# Side-chain requirements for a minibinder against a GyrI-like domain-containing protein

The surface that the binder covers on its target, a GyrI-like domain-containing protein, runs from a helix bearing methionine and tyrosine side chains, across neighbouring strands, to a rim of loops and short helical segments. The binder is a 63-residue minibinder that meets this surface with two helices and the loop between them.

Target sequence: MEPIIVERQELKLIVLHAEQSGVDVRRAWSEIQQQLEIHEVNWVNRSMGYVIVPEWQWASGVKELWVGVETHSFEHIPERLDTKIIPAGMYMKVRCTGDRNHMMSIYASIDRWIREHEYERLSGHGSYSVEANRLQPVNPFHIPADVIEQFDYDIYVPVKSLHE

Starting binder sequence: MKKLTKEQREILERKIRKAKRFAKDVKYDNLGIDLDDADDVSAFIPILSYFLFKFLGISDDED

Predicted complex (target, then binder):
């Protein structure tokens, strides 16, 4: 799939911190779902789930992730859960669909594409990459990290234009 | 084109060996990355680190 540049509105997320592994992402997803059900929390766009990557850690080694769902409001968030705001702005979007080898090739091409089209990847505190996972027909968070072989999610990488 | 330092090559090779547990048959030279170019390798090492972290629970190659 060809990358495109998109303008995104601010994304408000109810999140949990995931410590350093794909197994912990699945744990965090399960806990979020349980808390949202128990507390009858309103959340939106229920066909999507998000993994959030701190861009300021990218070059030196990502050490943490967040897993989350979208909400319109931060009122009445359960105490076990946290909130995060993904800034409005310009993002490079690319759809990652295929096996593990294809996924690696997509990530390998991201920085080159951004540079070739005269953008700059944002790496400061408060900048996040977003992996937007479709939960249907198959929810990837229900598949163990060491078993999953097929992927279909959108990658959003925060950028700014170098055109002006 | 900048040449890799000895340290960069050692890091790259170690991470590629570990990444084979995630994606065994990747043809790295087909990824559009010059594995002999220091700038390309510097951009690629974070990708390998991310996949090791995300999928294998391997968070640090320093130990």
């Amino acid at each position: 799939m060809e990358p495109i540049i998109v303008e995104r509105q601010e994304l408000k997320l109810i999140v949990l911190h995931a410590e350093q592994s794909g197994v912990d992402v699945r744990r965090a997803w399960s806990e979020i779902q349980q808390q949202l059900e128990i507390h009858e929390v309103n959340w939106v766009n229920r066909s999507m789930g998000y993994v959030i990557v701190p861009e300021w850690q990218w070059a030196s080694g990502v050490k943490e992730l967040w897993v989350g769902v979208e909400t319109h409001s931060f009122e009445h968030i359960p105490e076990r859960l946290d909130t995060k705001i993904i800034p409005a702005g310009m993002y490079m979007k690319v759809r990652c669909t295929g096996d593990r080898n294809h996924m690696m090739s997509i990530y390998a091409s991201i920085d080159r594409w951004i540079r070739e089209h005269e953008y700059e990847r944002l790496s400061g505190h408060g900048s996040y990459s977003v992996e937007a996972n479709r939960l249907q027909p198959v929810n990837p968070f229900h598949i163990p990290a060491d078993v999953i072989e097929q992927f279909d999610y959108d990658i959003y990488v925060p950028v700014k234009s170098l055109h002006e | 084109m900048k040449k890799l330092t000895k340290e960069q090559r050692e890091i790259l090779e170690r991470k590629i060996r570990k990444a084979k547990r995630f994606a065994k048959d990747v043809k790295y030279d087909n990824l559009g990355i010059d594995l002999d170019d220091a700038d390309d390798v510097s951009a690629f090492i974070p990708i390998l680190s991310y996949f090791l972290f995300k999928f294998l629970g391997i968070s640090d190659d320093e130990d």

All structures and binding effects described here are computed predictions, not measurements. Each step mutates the running best, initially the starting binder, and is compared with it. Residues belong to the binder unless identified as the target's.

## 1. L48Q and F53Y

The first step evaluates L48Q with F53Y, and the result is a far looser predicted binder than the running best. In the second helix, Leu48 only grazes target Met104, while Phe53 rests against target Val62, Lys63, Glu64 and Leu65. The variant has no reliable bound structure. Both mutations add polarity, and either could be responsible.

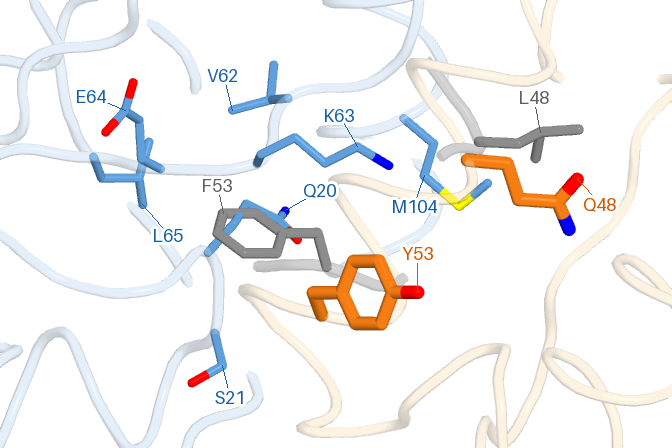
L48Q and F53Y near target Met104 and Val62 to Leu65, with old side chains in gray, new ones in orange and target residues in blue. Each close-up shows one of several predicted models, with close polar atoms joined by dashes; the text counts only contacts that most of the models share.

## 2. F51Y

The F51Y mutation is expected to leave the binder far less able to bind. Phe51, in the second helix, lies against target Met103, Met104 and Tyr107, and with tyrosine the binder cannot be placed with confidence. The added hydroxyl is probably costly to bury among these largely nonpolar side chains.

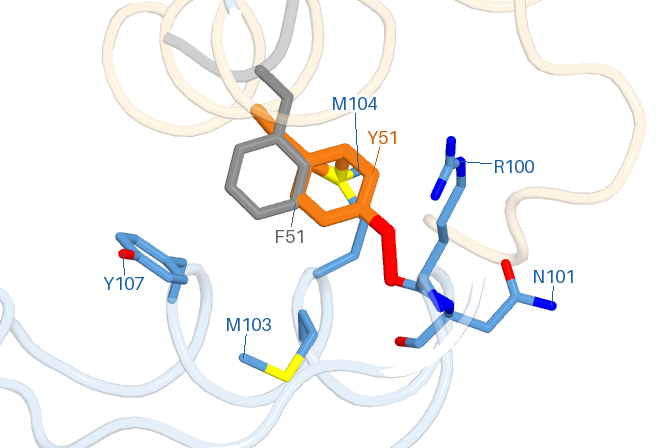
F51Y beside target Met103, Met104 and Tyr107.

## 3. D25T and F51V

Bearing D25T and F51V, the binder is predicted to bind far less strongly. Loop residue Asp25 only brushes target Asn101, whereas Phe51 is well packed, and no dependable complex emerges once both change. Valine may be too small to replace the ring, although its effect is not isolated.

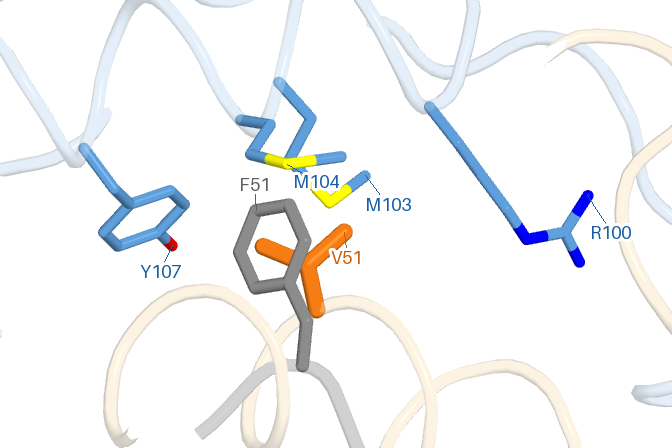
F51V with target Met103, Met104 and Tyr107.

## 4. I33Q and F53M

Here I33Q is paired with F53M, giving a far looser binder in the prediction. Ile33, in the loop, sits on target Ala108, and Phe53 covers target Val62 to Leu65. The variant's position is uncertain; the polar glutamine, the missing ring or both may be the cause.

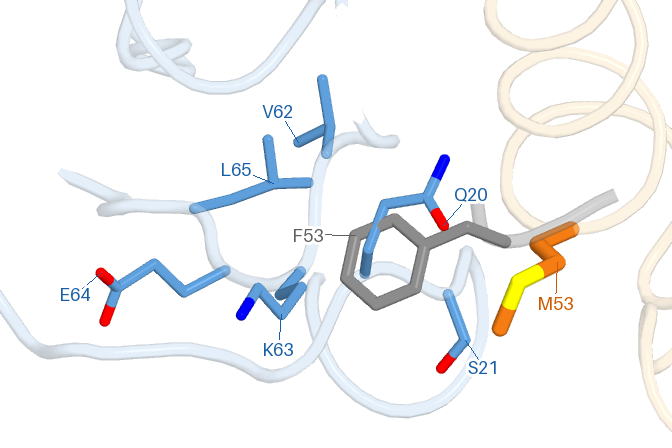
F53M alongside target Val62, Lys63, Glu64 and Leu65.

## 5. G32W

G32W is predicted to leave the binder much less able to engage the target. Gly32 makes marginal contact with target Arg112, and the variant finds no convincing bound arrangement. The loop may lack room for an indole, or may need a backbone conformation that favors glycine.

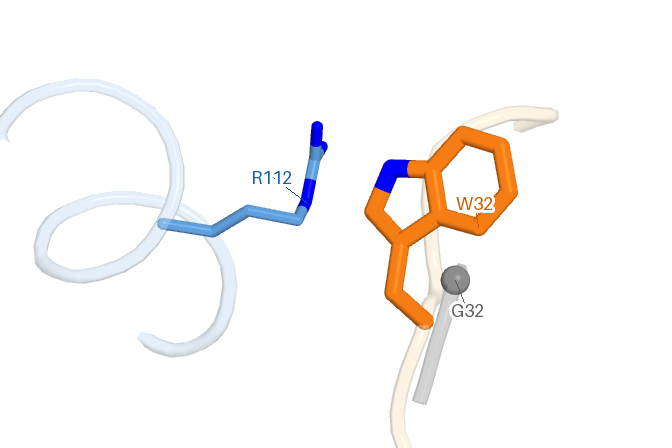
G32W near target Arg112.

## 6. L31E

With L31E, the modelled binder binds far less strongly. Leu31 reaches from the loop to target Met104 and Ser105, and no trustworthy complex results with glutamate. A carboxylate against methionine would presumably shed water without gaining a compensating charge partner.

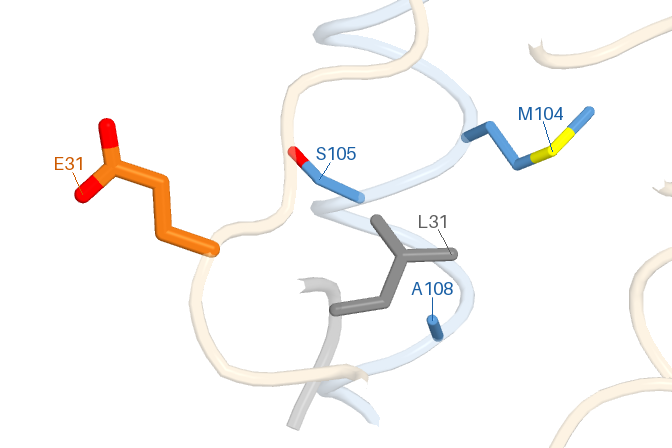
L31E, laid onto the earlier design's pose, with target Met104, Ser105 and Ala108.

## 7. F22W and L48W

This step tests F22W with L48W, and the computed result is a far looser binder. Phe22, in the first helix, contacts target Arg100, Met103 and Met104 and forms a backbone hydrogen bond to that arginine; Leu48 lies at the edge of the same Met104. The variant cannot be positioned reliably, perhaps because one or both tryptophans crowd this patch.

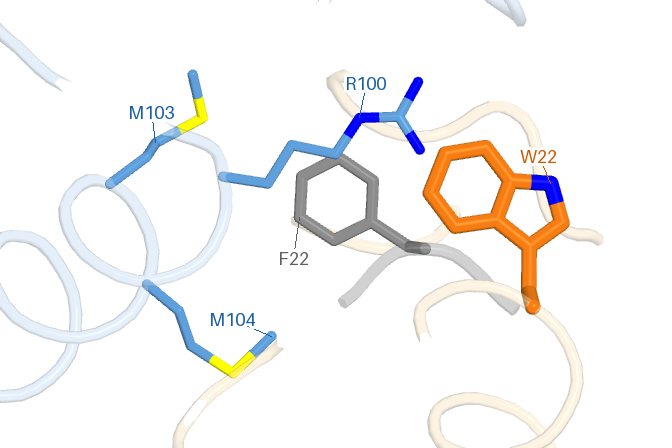
F22W, laid onto the earlier design's pose, with target Arg100, Met103 and Met104.

## 8. F55Y

F55Y is expected to leave the binder better able to bind. At the end of the second helix, Phe55 touches target Met103 and Phe151, whereas Tyr55 lies against target Ile148 and Phe151. Elsewhere, Phe22 reaches target Phe151, Ala23 meets target Asn101, and Leu31 gains a backbone hydrogen bond to target Arg112, which loses its salt bridge with Asp40. Tyrosine preserves aromatic packing, and this site apparently has room for its hydroxyl. The variant becomes the running best.

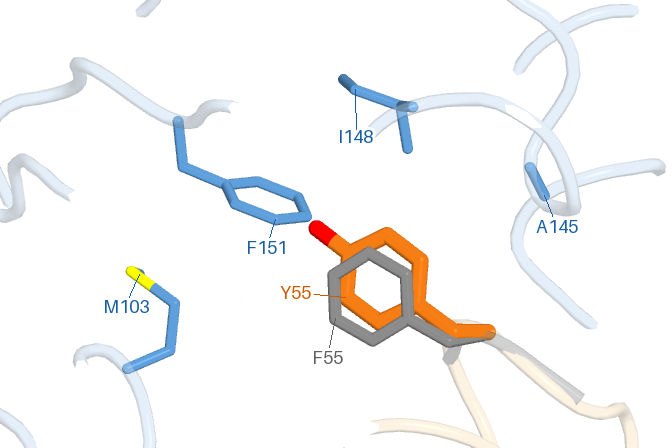
F55Y among target Met103, Ala145, Ile148 and Phe151.

## 9. D25L and V26N

Carrying D25L and V26N, the binder is predicted to bind less strongly. In the running best, both loop residues form backbone hydrogen bonds to target Asn101, and Val26 also leans on target Asn101 and Met104. Leu25 scarcely reaches the target and Asn26 holds no stable contact, suggesting a less securely anchored loop.

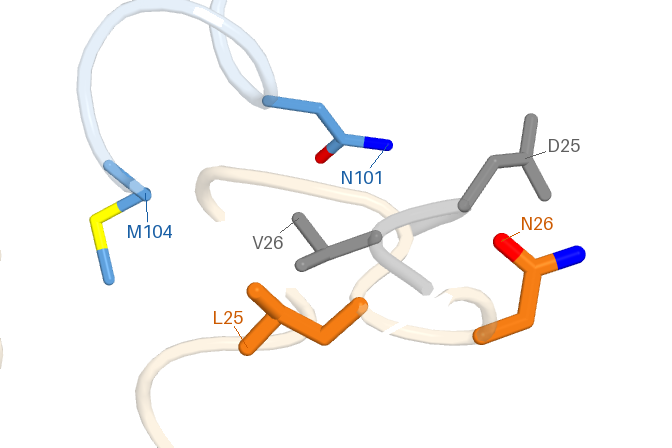
D25L and V26N near target Asn101 and Met104, with the old binder laid onto the new pose.

## 10. N30S

The mutation under evaluation is N30S, and predicted binding is about as tight as that of the running best. Neither side chain at this loop position contacts the target consistently. A salt bridge between Asp40 and target Arg115 disappears without evident cost, and the mutation is not retained.

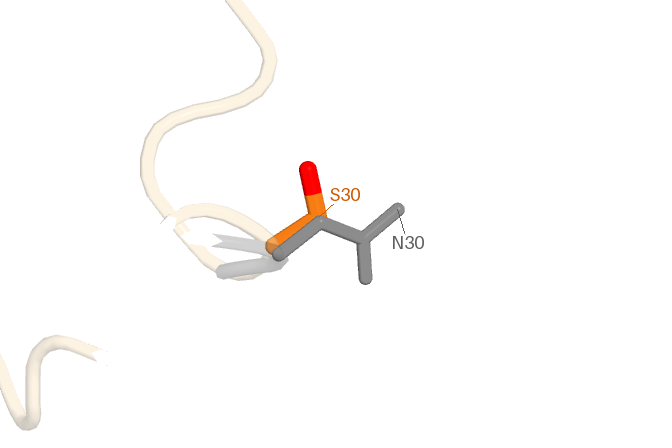
N30S, with no target residue close enough to be drawn.

## 11. K54L and G57Q

Together, K54L and G57Q are expected to leave the binder far less able to bind. Lys54, in the second helix, forms a salt bridge with target Glu131 and a main-chain hydrogen bond with target Gly22; Gly57, in the following loop, skims target Gln20 and Ser21. The variant has no well-defined placement. Leucine cannot keep the charge pair and glutamine may crowd the target loop, but these effects are not separated.

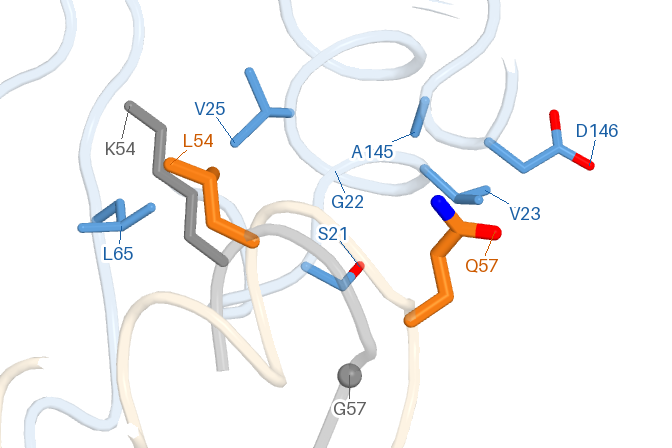
K54L and G57Q with target Ser21, Gly22, Val23 and Val25.

## 12. K18I and K27D

Bearing K18I and K27D, the binder is predicted to bind more strongly. Position 18, in the first helix, has no lasting target contact before or after. In the loop, Asp27 makes a backbone hydrogen bond to target Asn101 that Lys27 lacks. Packing on that asparagine passes from Ala23 and Val26 to Leu31, Phe44 meets target Met104, and Phe22 exchanges target Phe151 for Ala145. The loop may be better seated, though neither mutation can be credited alone. Both join the running best.

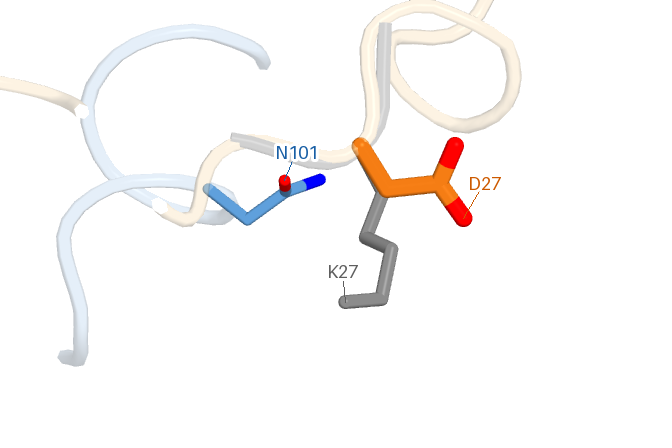
K27D beside target Asn101, with the old binder laid onto the new pose.

## 13. E13K and P46K

E13K is evaluated with P46K, and the outcome is a looser predicted binder. Position 13, in the first helix, stays out of steady contact. Pro46, in the second, fits against target Trp58 and Ala59, whereas Lys46 lies on target Ser60 and Gly61. Losing the compact proline ring against tryptophan is a plausible cost.

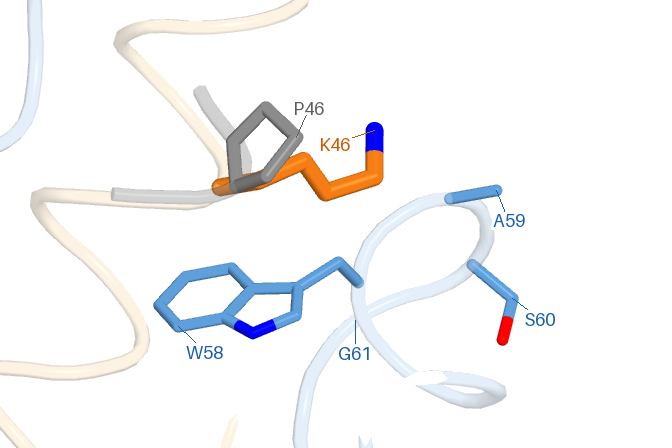
P46K with target Trp58, Ala59, Ser60 and Gly61.

## 14. I33L and P46K

The I33L and P46K variant is expected to be less able to bind. Leu33 settles on target Ala108, which Ile33 now only grazes, but Lys46 contacts target Ala59 and Ser60 and again misses Trp58. The recurrence points to P46K, although it is never tested alone.

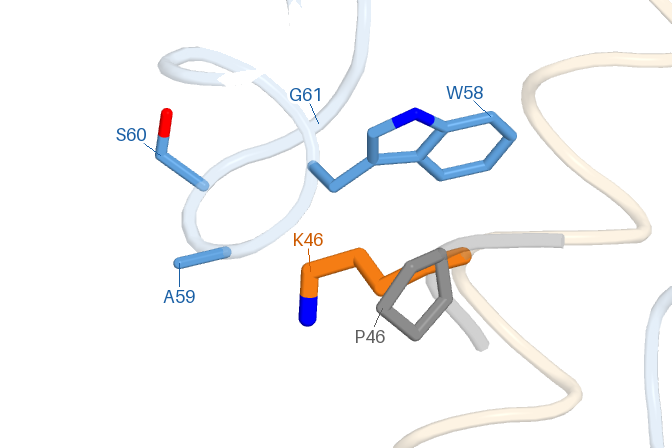
P46K near target Trp58 to Gly61.

## 15. A23L and N30S

With A23L and N30S, the binder binds with roughly unchanged predicted strength. In the loop, Ala23 touches target Arg100, while Leu23 reaches target Met104 instead. Ser30 forms a hydrogen bond to target Asn101, which Asn30 only brushes. These gains may be offset as Lys24 approaches the like-charged target Arg100 and Glu62 releases target Ser21. Neither mutation is kept.

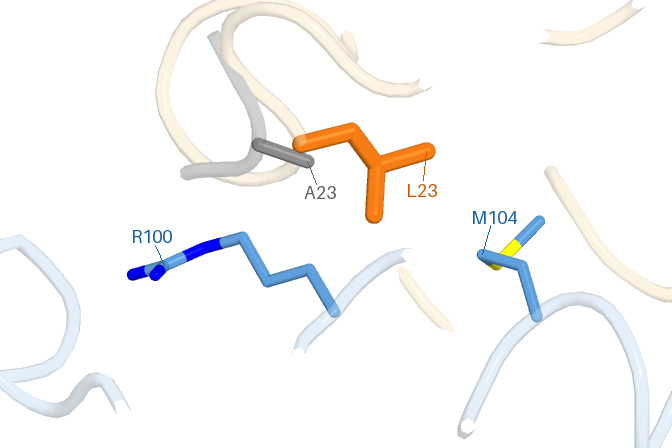
A23L with target Arg100 and Met104.

## 16. N30S

N30S is now assessed alone on the current running best, and the modelled binder is looser. Ser30 again forms its hydrogen bond to target Asn101, while distant Glu62 loses its hydrogen bond and packing with target Ser21. The contacts do not clearly explain the difference from steps 10 and 15.

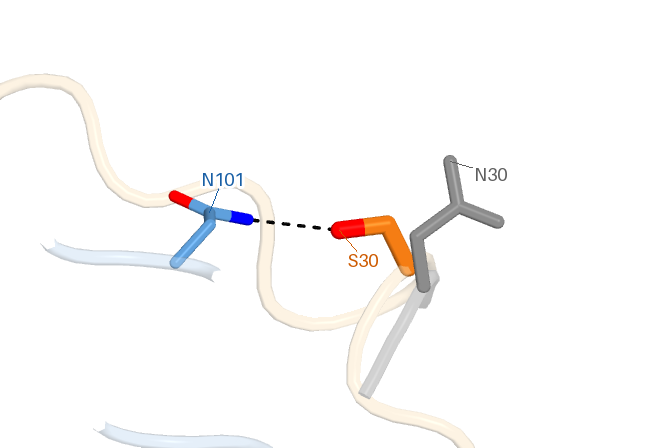
N30S beside target Asn101.

## 17. A23I and L48M

A23I with L48M is predicted to leave the binder less able to bind. Position 23 trades target Arg100 for Met104, which Met48, like Leu48, hardly reaches. Val26 loses that methionine, Leu31 loses target Asn101, and Asp61 loses its salt bridge with target Lys63. The β-branched isoleucine may suit the loop less well than leucine, but L48M could also contribute.

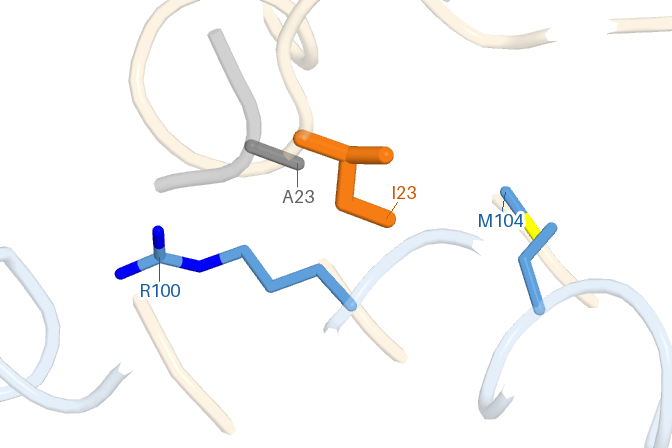
A23I with target Arg100 and Met104.

## 18. E10K and A23L

Carrying E10K and A23L, the binder is expected to bind about as strongly as before. Position 10, in the first helix, makes no persistent contact with either side chain. Leu23 again exchanges target Arg100 for Met104 as Lys24 nears that arginine, so repulsion may cancel the added packing. The running best stands.

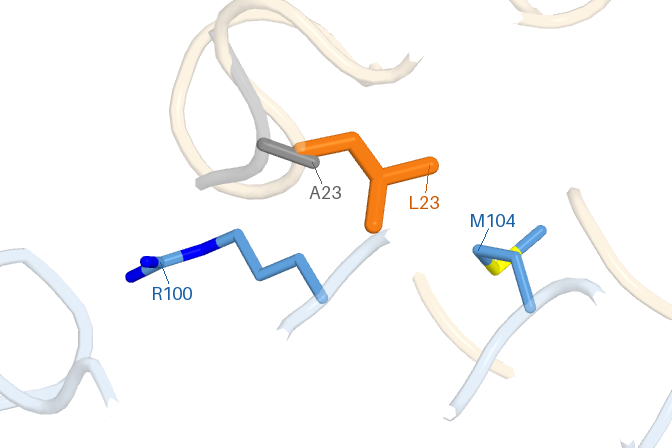
A23L near target Arg100 and Met104.

## 19. V26N and F51I

This step combines V26N with F51I, yielding a far looser predicted binder. Asn26 gives up the contacts of Val26 with target Arg100 and Met104, and Ile51 keeps target Met103 but loses Met104 and Tyr107. The hydrogen bond from Asp27 to target Asn101 also disappears. Both mutations probably loosen the hold on the target helix.

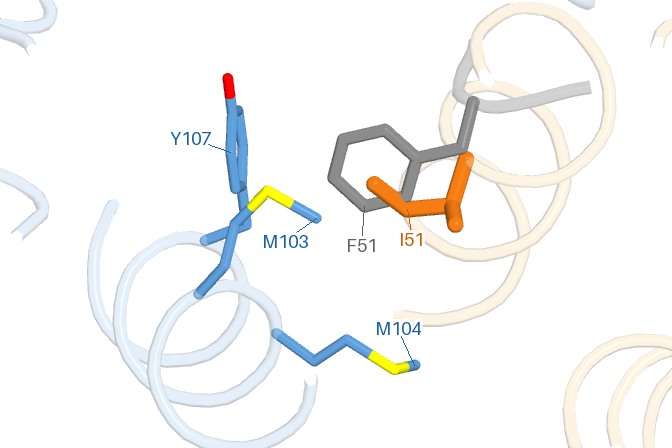
F51I with target Met103, Met104 and Tyr107.

## What the target favors

The best design overall carries K18I, K27D and F55Y. It is predicted to bind far better than the starting binder, and its interface is modelled with confidence.

Final binder sequence: MKKLTKEQREILERKIRIAKRFAKDVDYDNLGIDLDDADDVSAFIPILSYFLFKYLGISDDED

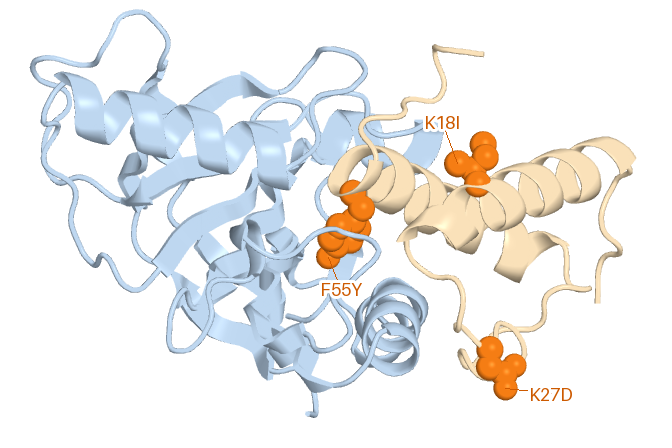
The whole final complex, with the target in pale blue, the binder in pale orange and the K18I, K27D and F55Y side chains as orange spheres.

The predictions favor nonpolar cover for the target helix around Met103, Met104 and Tyr107. Single mutations support phenylalanine at 51 and leucine at 31, and paired mutations suggest valine at 26. They also favor glycine at 32 and tyrosine over phenylalanine at 55. On paired evidence, they favor proline at 46 against target Trp58, phenylalanine at 22 and 53, lysine at 54 opposite target Glu131, glycine at 57, and Ile18 together with Asp27. Ile47 and Tyr50 both rest on target Tyr107, and Tyr50 forms a hydrogen bond to target Glu131, but neither is varied.

The changes they most clearly disfavor are a hydroxyl at 51, a negative charge at 31 and a bulky ring at 32. Variants that replace the ring at 51 with a branched side chain, or Pro46 with lysine, are also predicted to bind less well.